# Reshaping a minibinder against ribosomal protein mL53

The surface this binder covered was a helical stretch of its target, flanked by strands and by a loop bearing a phenylalanine, with greasy and positively charged side chains close together. The target was the large ribosomal subunit protein mL53 from Smittium megazygosporum, or possibly one domain of it.

Target sequence: MLDQVRKVTARFNSFSRTSISTRVLLNLLMTKTNLNSNPACVFDIKQYSELDQKPQLQITFKDNHVMSIKPEKYPPQDLYQSIFKYTKRLKHLEDIGR

The starting design, a helical minibinder of 90 residues: SIMRARLLLIAQLMGAPEEEEQKEIAEELVRMVENGASREEIKRKAFAAQERAGRSYGFSPEDEKDHDGFAQLDTMLDNFFREEEEDANQ

Every structure and binding outcome here came from computation rather than experiment.

At the outset, the binder's first helix lay against target Met30, Leu35 and Phe43, its third helix met target Phe15, and its fourth ran past target Arg23 toward Lys32. A script chose the changes, applying each to the running best.

## 1. p.Gly69Pro

Gly69, in the binder's fourth helix, only grazed target Arg23. The predicted effect of p.Gly69Pro on affinity was beneficial, and this design became the running best.

Pro69 rested against target Phe15. Binder His67 gave up a backbone hydrogen bond to target Arg23 but reached target Ser16, Arg17 and Ile20. Proline probably helped by offering the aromatic ring a nonpolar surface while stiffening the backbone.

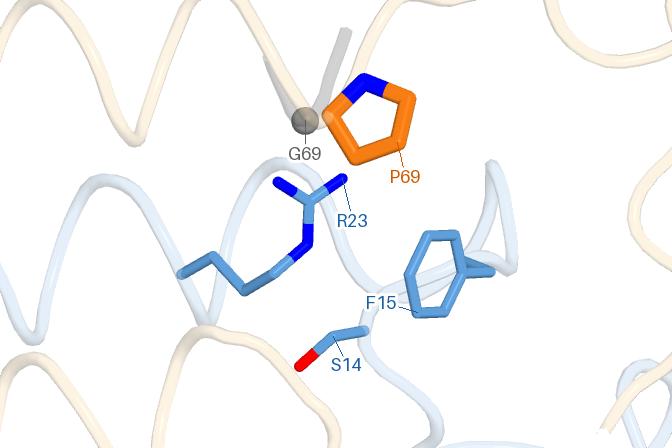
Close-up of p.Gly69Pro with target Ser14, Phe15 and Arg23, showing the old side chain in gray, the new one in orange and target residues in blue. In every panel, a dashed line is a polar contact in that particular model; the text counts only contacts that most of the models share.

## 2. p.Lys23Glu

Binder Lys23, in the second helix, had no lasting contact with the target. With p.Lys23Glu, the binder was predicted to bind as before, and the running best stood.

Glu23 found no partner either, so the charge reversal was probably too far from the interface to matter.

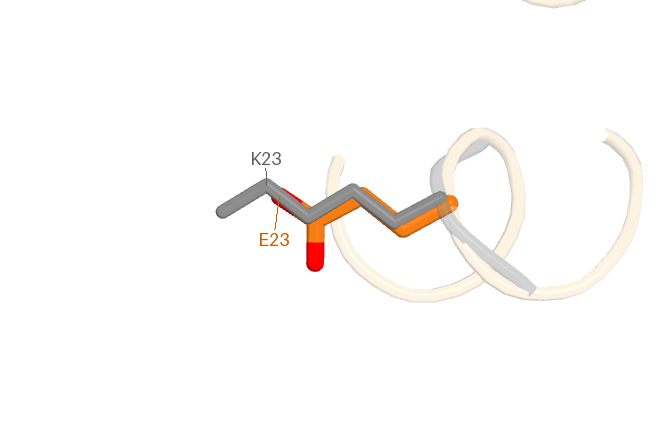
Close-up of p.Lys23Glu, with no target residue near enough to be drawn.

## 3. p.Gln72Ser

Gln72, in the binder's fourth helix, lay along target Arg23 and hydrogen-bonded to both its side chain and its backbone. For the p.Gln72Ser variant, predicted affinity fell relative to the running best, and the change was dropped.

Ser72 made no persistent contact. Serine was probably too short to reach the arginine, and new hydrogen bonds from binder Tyr57 evidently did not compensate.

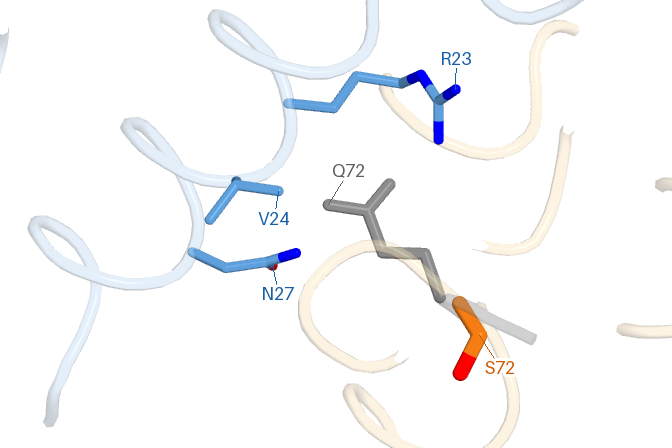
Close-up of p.Gln72Ser with target Arg23, Val24 and Asn27.

## 4. p.Asn79Gln

Asn79, further along the same binder helix, brushed target Asn27. In terms of predicted binding, p.Asn79Gln left the binder on par with the running best, and it was not kept.

The longer Gln79 hydrogen-bonded to target Asn27. Such a bond may gain little when water can satisfy both amides equally well.

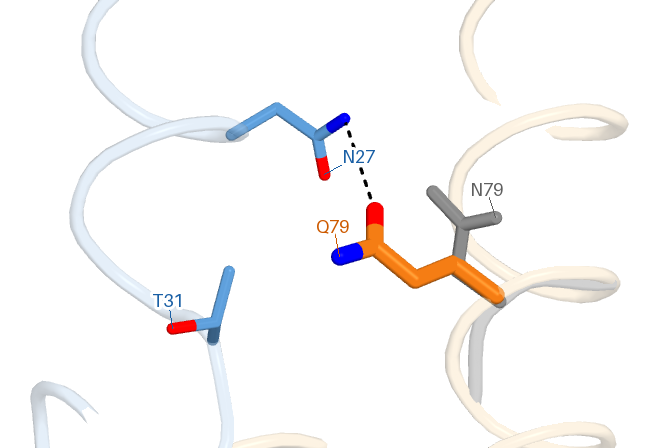
Close-up of p.Asn79Gln with target Asn27 and Thr31.

## 5. p.Ile10Val

Ile10, in the binder's first helix, leaned on target Met30. No effect on affinity was expected from p.Ile10Val, and the isoleucine stayed.

The smaller Val10 only skimmed the methionine. That contact seemed dispensable, perhaps because binder Leu9 and Met76 also covered it.

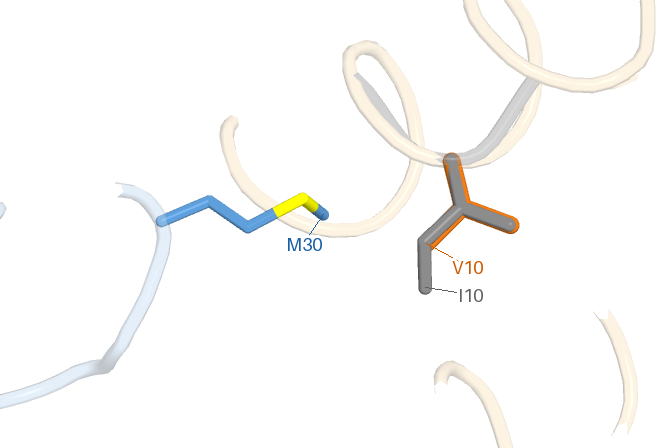
Close-up of p.Ile10Val with target Met30.

## 6. p.Thr75Asn

Thr75, in the binder's fourth helix, made glancing contact with target Asn27. Carrying p.Thr75Asn, the binder was modelled as binding about as readily as before, so the running best remained.

Asn75 formed a hydrogen bond to target Asn27. As with Gln79, this bond apparently added little.

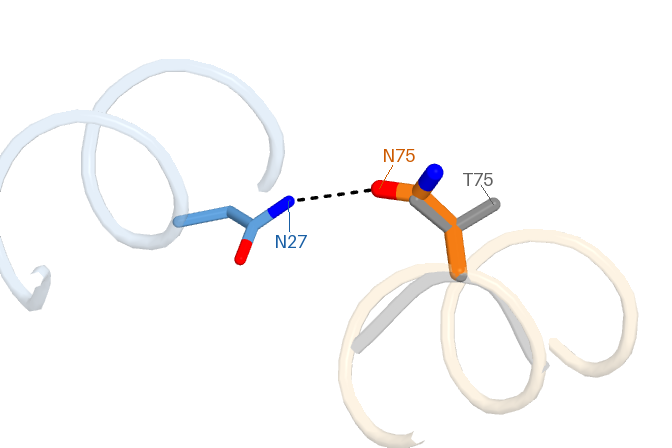
Close-up of p.Thr75Asn with target Asn27.

## 7. p.Asp68Glu

Binder Asp68, just before the new proline, had no regular partner on the target. For the p.Asp68Glu variant, computed affinity rose, and it became the running best.

Glu68 lay against target Ile20 and formed a salt bridge with target Arg23. The extra methylene probably brought the same charge within reach while adding nonpolar contact. Elsewhere, binder Tyr57 gained hydrogen bonds to target Asn13 and the Ser49 backbone, while binder Asp66 lost a salt bridge to target Arg17.

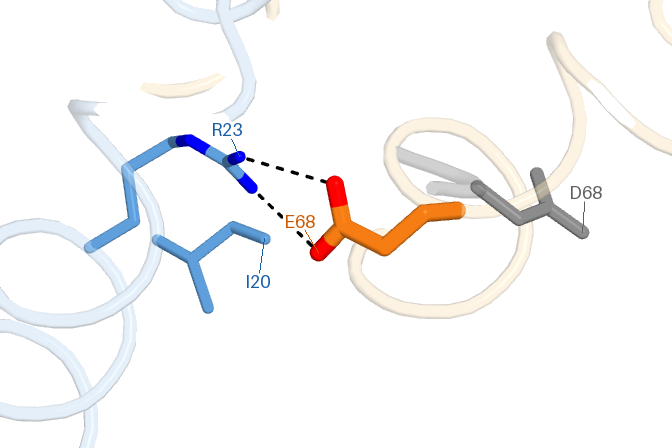
Close-up of p.Asp68Glu with target Ile20 and Arg23.

## 8. p.Pro69Glu

Binder Pro69 sat against target Phe15. By prediction, p.Pro69Glu made the binder far inferior to the running best, and the proline was retained.

Glu69 still touched Phe15 and even formed a salt bridge with target Arg17. However, binder Leu9 lost target Leu35 and Phe43, and binder Leu13 lost target Leu26. Since proline outdid both glycine and glutamate, its rigid ring may have helped seat the whole binder.

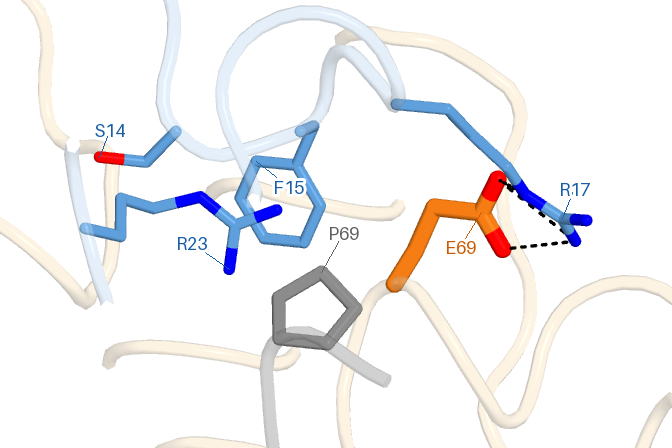
Close-up of p.Pro69Glu with target Ser14, Phe15, Arg17 and Arg23.

## 9. p.Gly15Ala

Gly15, in the loop after the binder's first helix, lightly touched target Ser14, Phe15 and Gln47. The computed effect of p.Gly15Ala on affinity was strongly detrimental, and the change was discarded.

Ala15 contacted target Phe15 and made a backbone hydrogen bond to target Ser14, but binder Tyr57, Phe59 and Met76 all lost contacts. Glycine tolerates tight spaces and backbone angles that alanine does not, so the added methyl may have disturbed the fit.

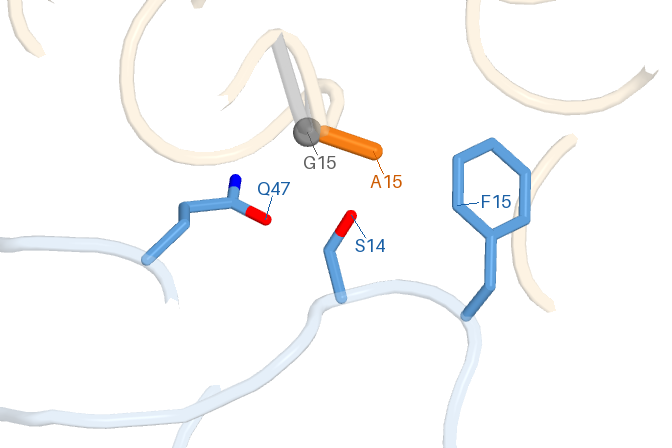
Close-up of p.Gly15Ala with target Ser14, Phe15 and Gln47.

## 10. p.Ala16Leu

Ala16, next in that binder loop, just reached target Gln47. With p.Ala16Leu, the binder was predicted to bind more readily, and this design became the running best.

Leu16 was equally marginal against Gln47. Binder Phe70 gained contact with target Phe15, while binder Arg6 and Gln72 lost hydrogen bonds to the target backbone. The contacts did not clearly explain the gain, which may have been indirect.

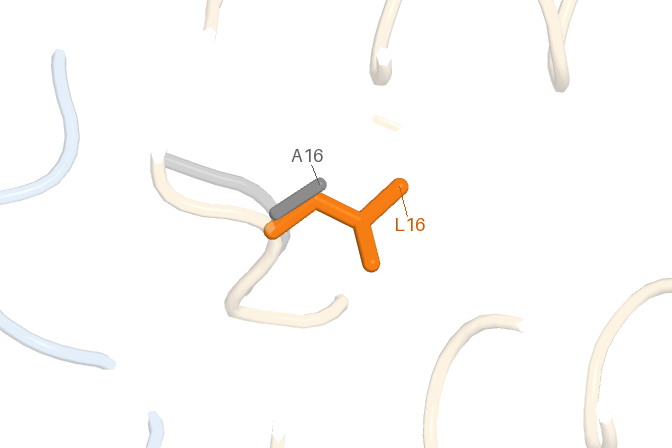
Close-up of p.Ala16Leu, with no target residue near enough to be drawn.

## 11. p.Glu19Ser

Glu19, in the binder's second helix, formed a salt bridge with target Lys46. For the p.Glu19Ser variant, modelled affinity stayed level, and the glutamate was left in place.

Ser19 did not engage the target. The lost bridge was presumably worth little, as is common for charge pairs exposed to water.

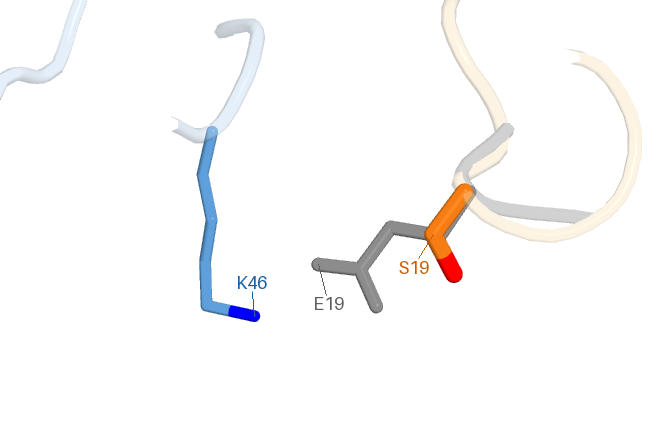
Close-up of p.Glu19Ser with target Lys46.

## 12. p.Met14His

Met14, at the end of the binder's first helix, grazed target Ser14 and Phe15. In predicted binding, p.Met14His put the binder far below the running best, and it was set aside.

His14 grazed the same residues plus target Gln47. Binder Leu13 gained nonpolar contacts but lost its backbone hydrogen bond to target Ser14. A stiff, polar ring may have displaced the helix end where flexible methionine had fitted.

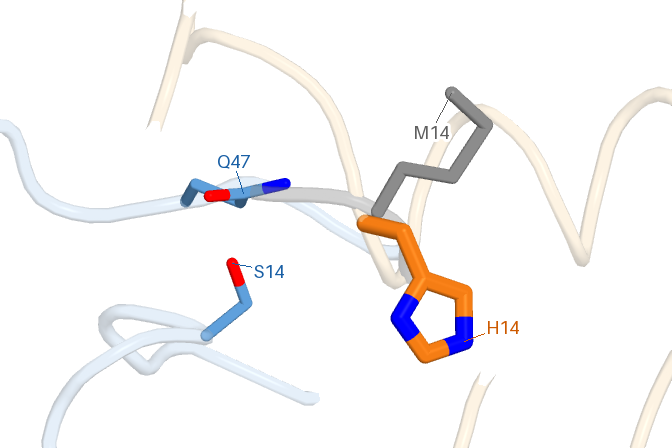
Close-up of p.Met14His with target Ser14 and Gln47.

## 13. p.Leu9Arg

Leu9, in the binder's first helix, nestled among target Met30, Leu35 and Phe43. The expected effect of p.Leu9Arg on affinity was detrimental, so the leucine stayed.

Arg9 kept Met30 and Phe43 but not Leu35, and binder Met76 lost target Met30. A charged group was probably a poor match for this greasy patch.

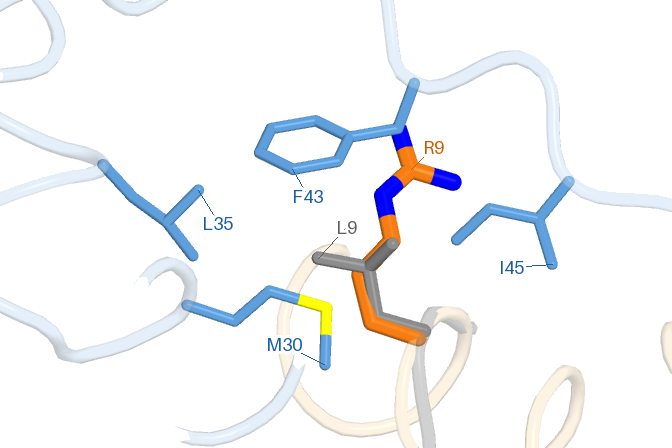
Close-up of p.Leu9Arg with target Met30, Leu35, Phe43 and Ile45.

## 14. p.Gly15Ala

This change returned, now beside binder Leu16, with Gly15 still skimming target Ser14, Phe15 and Gln47. Bearing p.Gly15Ala, the binder was predicted to bind much less readily, and the glycine was kept.

Ala15 pressed against target Ser14 and Phe15, while binder Ala53 lost target Phe15 and binder Tyr57 lost its hydrogen bond to the target Ser49 backbone. A large drop with either neighbour suggested that the position itself needed glycine.

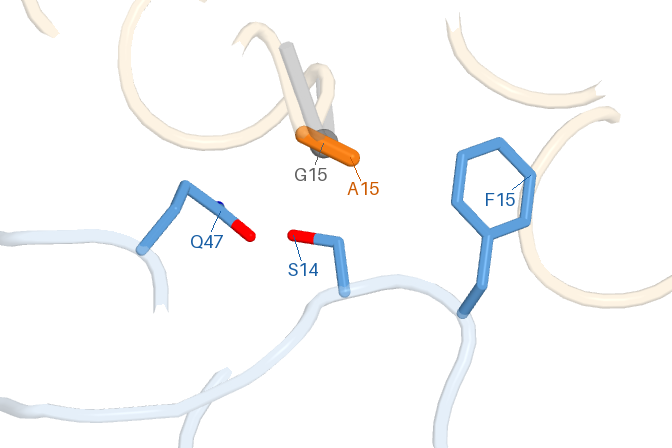
Close-up of p.Gly15Ala with target Ser14, Phe15 and Gln47.

## 15. p.Ala5Lys

Ala5, early in the binder's first helix, made no sustained target contact. For the p.Ala5Lys variant, predicted affinity held level, and the change was not carried forward.

Lys5 stretched across target Leu35 and Phe43 and hydrogen-bonded to the backbone of target Pro39 and Cys41. The cost of pinning down a flexible, charged side chain may have cancelled these gains.

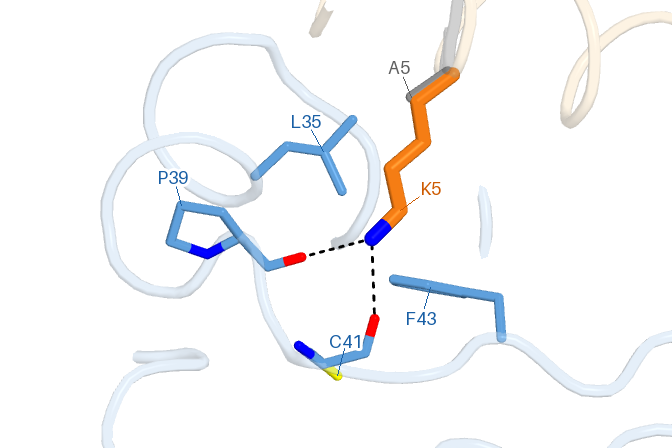
Close-up of p.Ala5Lys with target Leu35, Pro39, Cys41 and Phe43.

## 16. p.Leu13Gln

Binder Leu13 rested on target Arg23 and Leu26, with a backbone hydrogen bond to target Ser14. In modelled binding, p.Leu13Gln left the binder on par with the running best, which stayed unchanged.

Gln13 kept the backbone bond and the Leu26 contact, trading Arg23 for a hydrogen bond to target Asn27. The site apparently accepted a polar tip on a side chain of similar size.

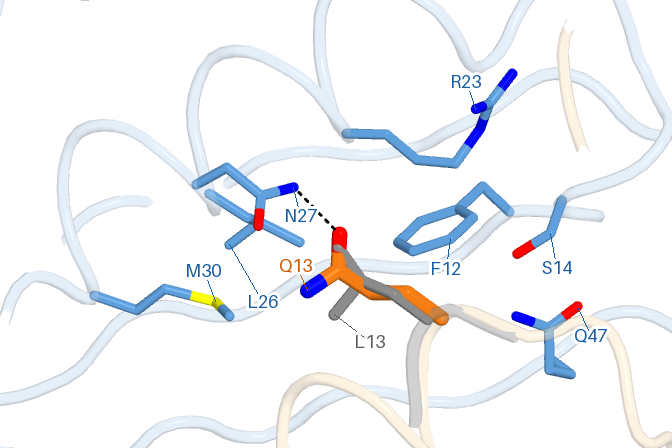
Close-up of p.Leu13Gln with target Phe12, Ser14, Arg23, Leu26, Asn27, Met30 and Gln47.

## The overall best

Design 10, carrying p.Ala16Leu + p.Asp68Glu + p.Gly69Pro, was the overall best. It was predicted to bind far better than the starting design, with a confidently modelled interface.

Final sequence: SIMRARLLLIAQLMGLPEEEEQKEIAEELVRMVENGASREEIKRKAFAAQERAGRSYGFSPEDEKDHEPFAQLDTMLDNFFREEEEDANQ

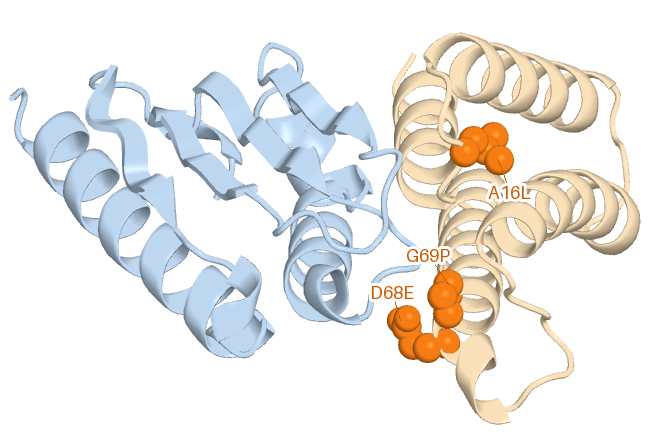
The whole final complex, with the target in pale blue, the binder in pale orange and side chains that differ from the start as orange spheres.

## What this target wants

The predictions favored a nonpolar surround for target Phe15. Binder Gln50, Ala53, Tyr57, Phe59, Pro69 and Phe70 all touched it, although among these only position 69 was varied, and proline did best there. At target Arg23, they favored polar side chains with enough reach: glutamate at binder position 68 and glutamine at 72. The patch formed by target Met30, Leu35 and Phe43 preferred leucine to arginine at binder position 9.

Where the binder's first helix turned into a loop, the predictions favored keeping Met14 and Gly15, with leucine at 16. Binder position 13 accepted leucine or glutamine, both preserving the backbone hydrogen bond to target Ser14.

Extra hydrogen bonds to target Asn27 and the salt bridge to target Lys46 made little predicted difference. The things to avoid were a charge at binder position 9, a short side chain at 72 and, above all, histidine at 14, alanine at 15 or glutamate in place of Pro69.